Client: Here is the target, a response regulatory domain-containing protein: MYKQIYLVDDENLVNTINTIHFRQLGLEDKVRSFTNPELALDDLRFREDTSQRTLILLDVNMPEMTGFEFLEFMELEEFGTNNEVLLVTSSDSQEDMETARQFAQYVKGFITKPLRIDHLEAYLQQASIPSRLVG

And here is the starting design, a 65-residue minibinder: MDFYKILLQFYRAYKKSLEKKGKIFTKAEFRKALKEFLKERLEEYGDDPEFKKEVKYIRKLIKKL

Here is the predicted structure of the unmutated complex.
């Protein structure tokens, strides 16, 4: 199960809506949101426990740092694969999907906005099932 | 120190230099260049207690590169 959830989108309304989704799922206390992706990377770098399983909802089209640049830094700095990325973007271009595949050690999904709570819930249910049966 | 800003500026300057020379970006060559850049930062800030978290992170990163 994810211990930390990062919302990274330069549009505050998107972060607010997604926070409400996580609240409805009982996970709001794990959520940190950032409109500045550079500050989100710093928080990820310098947090007290970098080994916890972490979900990052990452927008692609951000003006100061793109989602793909964000992923590039994760890879260059060899962030642990406990950091799992769900790309959420307004574009479903084939070029963006092909680029996302270059980061498959982190990127576990690619979703076109708006992120729906039922798709989020389905993702979280699949991601939280261990190899052993959960009773 | 704005660590994210330093890394992003270095990354973008490196890629821009390759584009001007018509060279292809490779992660292996960038990692080598980044390693040298970070070693220089350690010489500048390595014993400064104000940057203890950053220095610890830089040392870990250099070992991975």
């Amino acid at each position: 199960m994810y211990k930390q959830i990062y919302l990274v989108d330069d549009e505050n309304l998107v972060n607010t809506i997604n926070t409400i989704h996580f609240r409805q799922l009982g996970l709001e206390d794990k959520v940190r949101s950032f409109t500045n992706p550079e500050l989100a990377l710093d928080d990820l770098r310098f947090r007290e426990d970098t080994s916890q399983r972490t979900l990052i909802l990452l927008d692609v089209n951000m003006p100061e740092m793109t989602g793909f640049e964000f992923l590039e830094f994760m890879e260059l700095e060899e962030f642990g694969t406990n950091n799992e990325v769900l790309l959420v973007t307004s574009s479903d271009s084939q070029e963006d999907m092909e680029t996302a595949r270059q980061f498959a050690q982190y990127v576990k999904g690619f979703i076109t906005k708006p992120l729906r709570i039922d798709h989020l819930e389905a993702y979280l249910q699949q991601a939280s099932i261990p190899s052993r049966l959960v009773g | 120190m704005d660590f994210y800003k330093i890394l992003l500026q270095f990354y973008r300057a490196y890629k821009k230099s390759l584009e001007k020379k018509g060279k292809i970006f490779t992660k292996a060559e960038f990692r080598k260049a980044l390693k040298e850049f970070l070693k220089e930062r350690l010489e500048e800030y390595g014993d400064d207690p104000e940057f203890k978290k950053e220095v610890k992170y830089i040392r870990k990163l250099i070992k991975k590169l």

Where do they meet?

Consultant: On a largely helical target surface, where hydrophobic Met65, Phe73 and Leu76 lie among acidic residues, including Glu38, Asp42 and Glu77, with basic Arg45 nearby. The binder approaches with three helices. All structures and binding effects here are computed predictions, not laboratory measurements.

Client: The first step changes Leu61 to Ala in binder helix 3. The leucine rests against target Glu77.

Consultant: The variant is predicted to bind more weakly, with no reliable pose. Alanine probably leaves a gap beside the target.

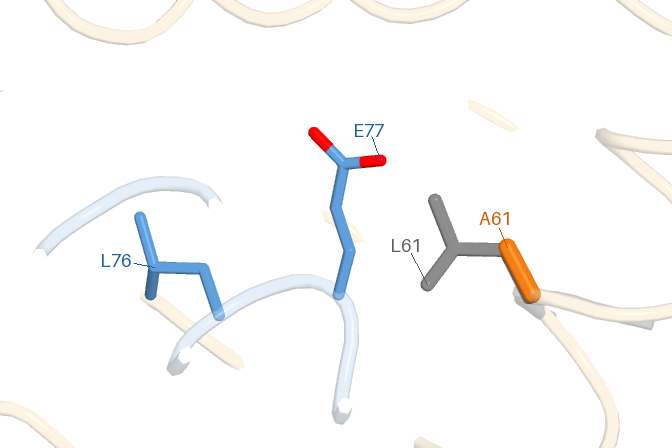
Leu61 to Ala on the parent's pose, with the old side chain gray, the new one orange, and target Leu76 and Glu77 blue. Only one of the repeated predictions is pictured each time, with dashes for its possible hydrogen bonds; the text goes by what most predictions agree on, which may be fewer bonds.

Client: What about Phe30 to Leu in binder helix 2, where the ring contacts target Leu76?

Consultant: Weaker binding is predicted, and the placement becomes uncertain. Hydrophobicity alone seems insufficient without the ring's size or shape.

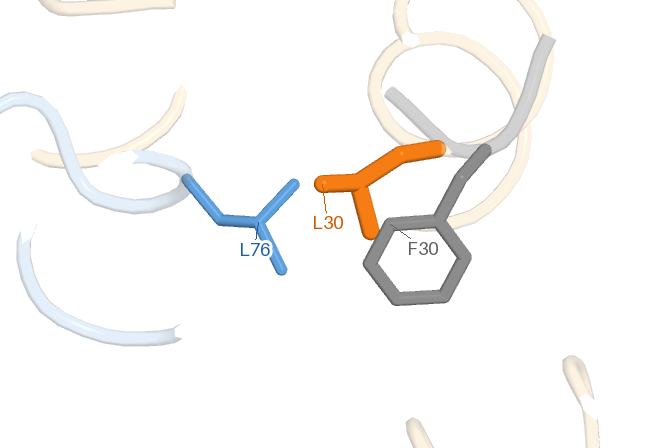
Phe30 to Leu on the parent's pose, beside target Leu76.

Client: And binder Phe30 to Ala, at that same contact?

Consultant: It is predicted to bind far more weakly, again without a dependable pose. The loss grows as the side chain shrinks, suggesting that target Leu76 needs a bulky partner.

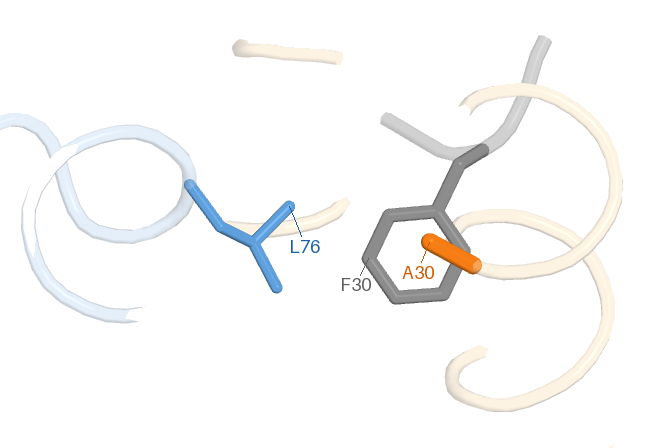
Phe30 to Ala, with target Leu76.

Client: Leu7, in binder helix 1, touches target Phe73. What does Leu7 to Ala do?

Consultant: The design is expected to bind more weakly and has no convincing placement. A methyl group may be too short to cover the ring.

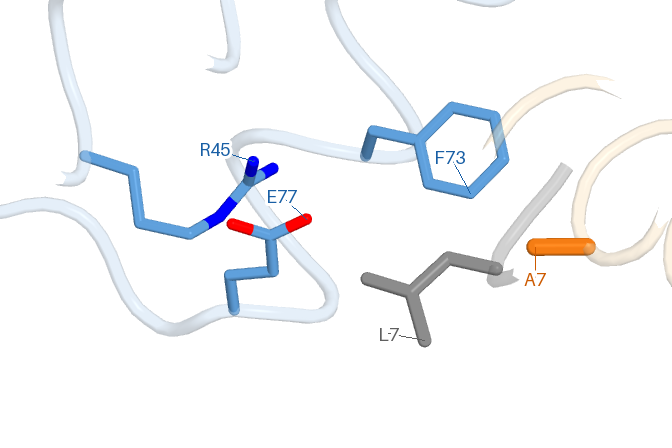
Leu7 to Ala, with target Arg45, Phe73 and Glu77.

Client: Next come binder Leu8 to Val and Tyr57 to Lys together. Leu8 contacts target Met65 and Phe73; Tyr57, in helix 3, lies against target Arg45, Phe46 and Glu77, hydrogen-bonding to the last.

Consultant: The pair is predicted to bind more tightly and becomes the parent sequence. Val8 keeps the leucine's partners. Lys57 leaves Glu77 but forms a salt bridge with target Asp42, while binder Lys5 gains one with target Glu38. Charge pairing may help, but neither substitution can be credited alone.

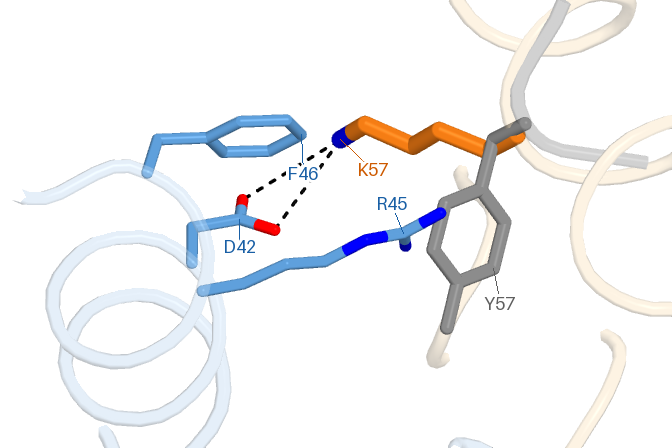
Tyr57 to Lys, with the old binder on the new pose and target Asp42, Arg45 and Phe46.

Client: How does Leu18 to Gln fare? This helix 1 residue of the binder has no lasting target contact.

Consultant: The prediction is weaker binding. Glutamine makes no steady contact either, yet binder Tyr4 loses its hold on target Phe73 and Glu77. The effect looks indirect, and local contacts don't explain it.

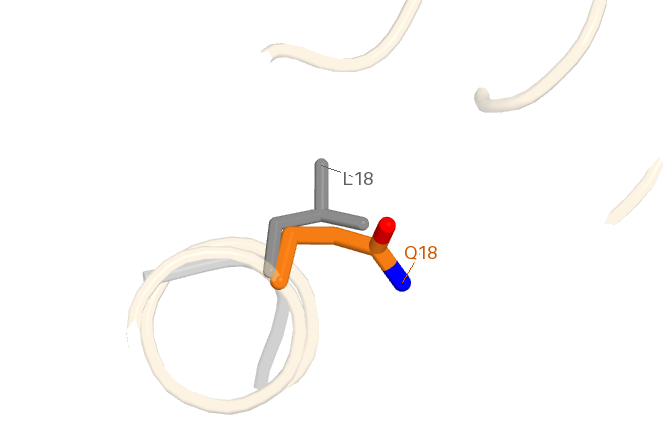
Leu18 to Gln, with the old binder on the new pose and no target residue close enough to draw.

Client: Then Lys64 to Arg, in binder helix 3? The lysine touches target Glu77 and Glu78 and hydrogen-bonds to the Glu77 backbone.

Consultant: This is predicted to bind more weakly. Arginine pairs with Glu77, but gives up the backbone bond and Glu78, and approaches target Arg45. Repulsion there may outweigh the new salt bridge.

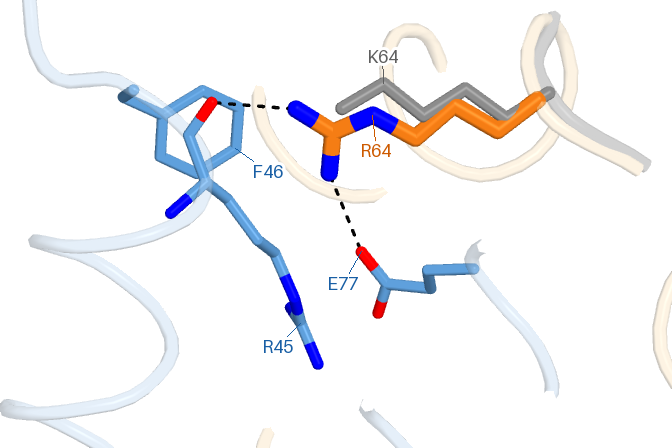
Lys64 to Arg, with the old binder on the new pose and target Arg45, Phe46 and Glu77.

Client: Arg31, in binder helix 2, leans on target Leu76. What of Arg31 to Tyr?

Consultant: Predicted binding is much weaker, with no trustworthy pose. A rigid, neutral ring may suit this acidic neighborhood less than a flexible cation.

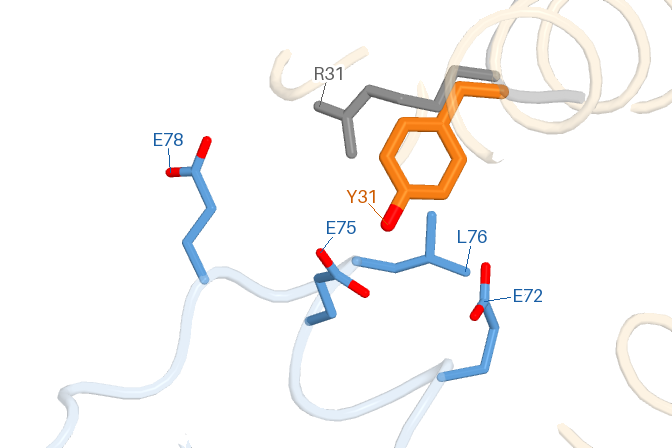
Arg31 to Tyr, with target Glu72, Glu75, Leu76 and Glu78.

Client: Back at the contact with target Phe73, what about binder Leu7 to Arg?

Consultant: It is predicted to bind more weakly. Arginine still touches Phe73 and forms salt bridges with target Glu38, Asp42 and Glu77, but the pose shifts and binder Tyr4 loses target Leu41 and Phe73. The charge pairs apparently don't repay the disturbed packing.

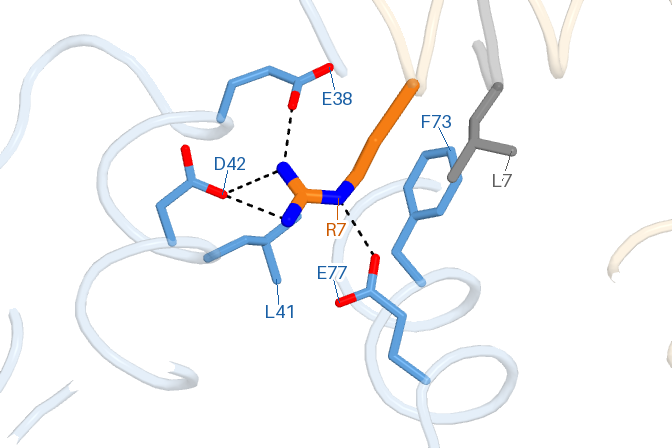
Leu7 to Arg, with target Glu38, Leu41, Asp42, Phe73 and Glu77.

Client: Consider Tyr4 to Phe in binder helix 1. The tyrosine contacts target Glu38, Leu41, Asp42, Met65 and Phe73, and hydrogen-bonds to Glu77.

Consultant: The modelled binding weakens. Phenylalanine retains only Glu38 and Asp42, and binder Val8 loses target Phe73. The hydroxyl probably helps seat the ring against the hydrophobic patch.

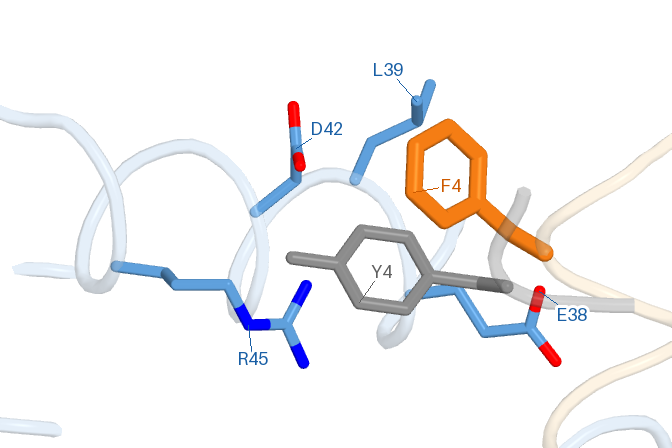
Tyr4 to Phe, with the old binder on the new pose and target Glu38, Leu39, Asp42 and Arg45.

Client: And binder Val8 to Ala, where valine sits against target Met65 and Phe73?

Consultant: That is predicted to bind far more weakly, and no clear pose emerges. Leucine and valine both reach these residues; alanine presumably falls short.

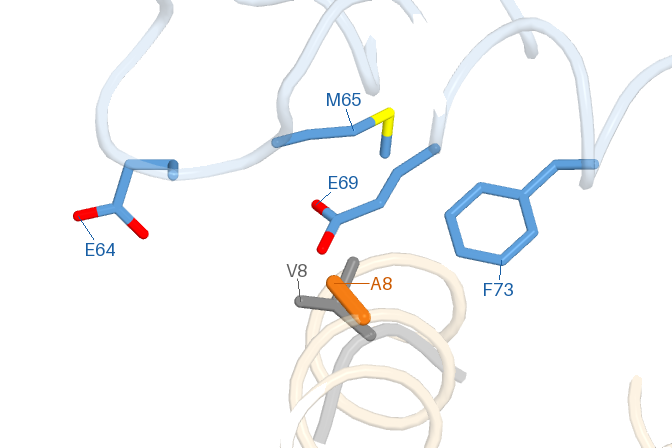
Val8 to Ala, with target Glu64, Met65, Glu69 and Phe73.

Client: Binder Tyr11 lies along target Glu69 and Glu72. What happens with Tyr11 to Gly?

Consultant: Expected binding drops sharply, leaving the placement unresolved. Glycine removes the ring and tends to destabilize helices, so packing and helix 1 itself could both suffer.

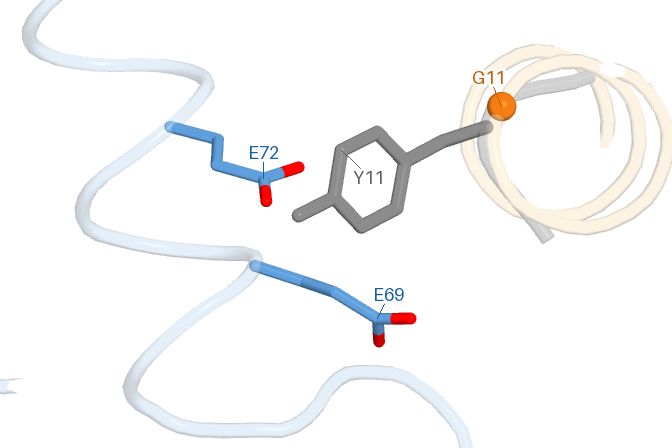
Tyr11 to Gly, with target Glu69 and Glu72.

Client: What about Asp2 to Ser? The aspartate sits in a binder loop near target Glu38.

Consultant: This design is predicted to bind more tightly and is the new parent sequence. Serine hydrogen-bonds to Glu38, plausibly turning repulsion between acids into attraction.

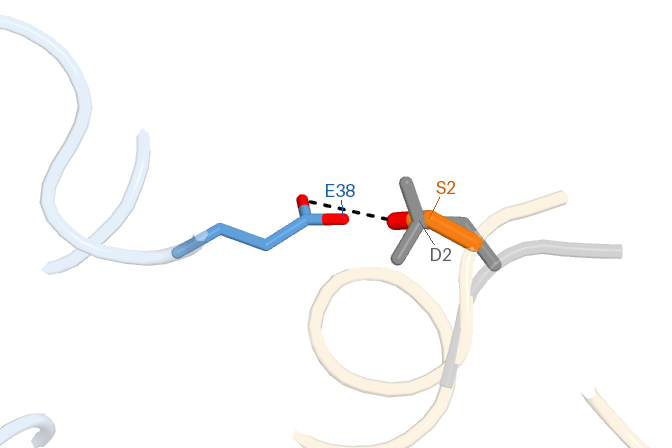
Asp2 to Ser, with target Glu38.

Client: Now binder Tyr4 to Lys. Here the tyrosine touches target Glu38, Leu41, Met65 and Phe73, and still bonds to Glu77.

Consultant: Much weaker binding is predicted, without a credible pose. Despite the nearby acids, lysine seems unable to replace a broad ring. Taken with phenylalanine, this suggests both ring and hydroxyl matter.

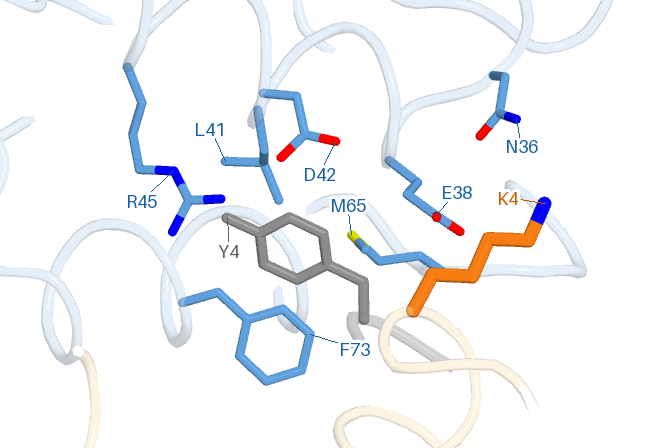
Tyr4 to Lys on the parent's pose, with target residues including Glu38, Leu41, Met65 and Phe73.

Client: How about binder Leu7 to Val, again facing target Phe73?

Consultant: It is predicted to bind more tightly, so the parent sequence takes Val7. Valine keeps Phe73, binder Phe3 now reaches that ring too, and binder Tyr4 moves its hydrogen bond from target Glu77 to Asp42. Valine may supply the coverage alanine lacks while leaving its neighbors room.

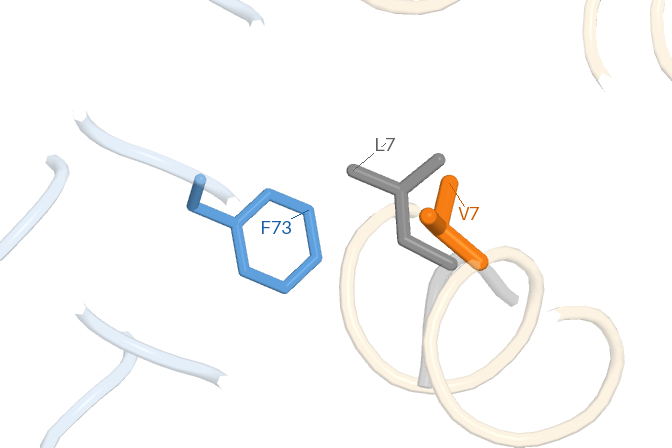
Leu7 to Val, with target Phe73.

Client: Lys27, in binder helix 2, forms a salt bridge with target Glu75. What does Lys27 to Ala do?

Consultant: The variant is predicted to bind far more weakly, with its pose in doubt. That charge pair likely anchors helix 2.

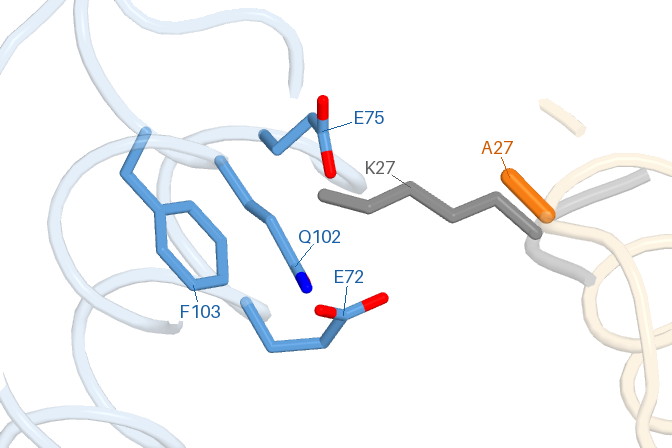
Lys27 to Ala on the parent's pose, with target Glu72, Glu75, Gln102 and Phe103.

Client: And Lys60 to Glu in binder helix 3, where the lysine sits near target Arg45?

Consultant: Tighter binding is predicted, and the substitution joins the parent sequence. Glutamate makes no steady target contact, so relief of repulsion is the likelier reason. Binder Lys64 also gains a salt bridge with target Glu77.

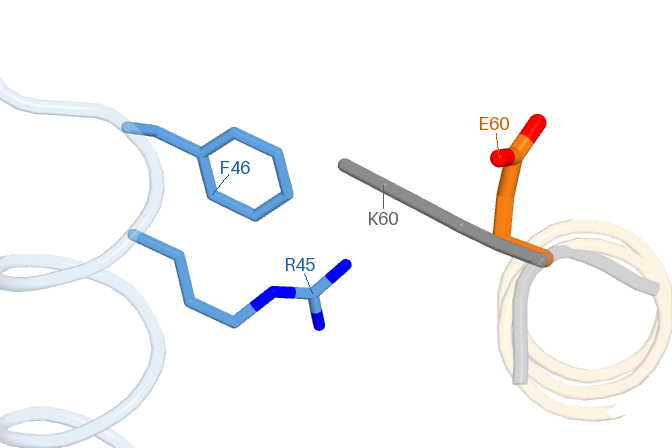
Lys60 to Glu, with target Arg45 and Phe46.

Client: Which design comes out best overall?

Consultant: The one carrying Ser2, Val7, Val8, Lys57 and Glu60. It is predicted to bind far more tightly than the starting design, with a confidently modelled interface: MSFYKIVVQFYRAYKKSLEKKGKIFTKAEFRKALKEFLKERLEEYGDDPEFKKEVKKIRELIKKL

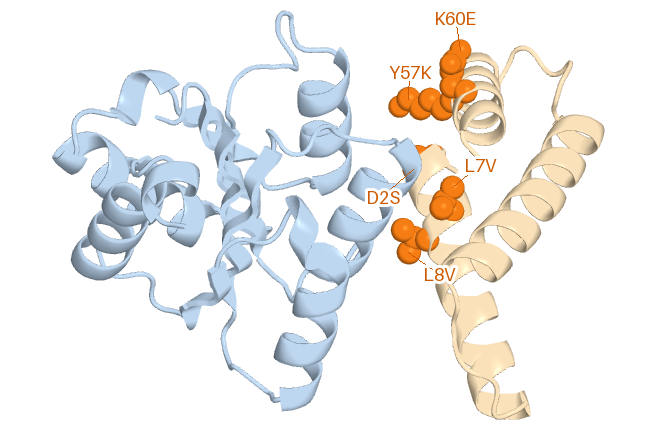
The final complex, with the target pale blue, the binder pale orange and side chains changed from the start as orange spheres.

Client: So what does this target want from a binder?

Consultant: The predictions favor hydrophobic packing bordered by matched charges. On the binder, Tyr4, Val7 and Val8 cover the patch around target Phe73, with a hydroxyl-bearing ring at position 4 and compact, branched side chains at 7 and 8. Binder Phe30 and Leu61 supply bulk against target Leu76, and binder Tyr11 lays a ring along target Glu69 and Glu72.

Around the edge, they favor flexible cations at binder positions 27, 31 and 64, with lysine preferred at 64. Binder Lys57 pairs with target Asp42, though its separate contribution is unknown. Binder position 2 suits a small hydrogen-bond donor, and position 60 prefers glutamate to lysine.

They disfavor trimming the packing residues to alanine or glycine, putting cations at binder positions 4 or 7, making binder Leu18 a glutamine, and leaving like charges beside target Glu38 or Arg45.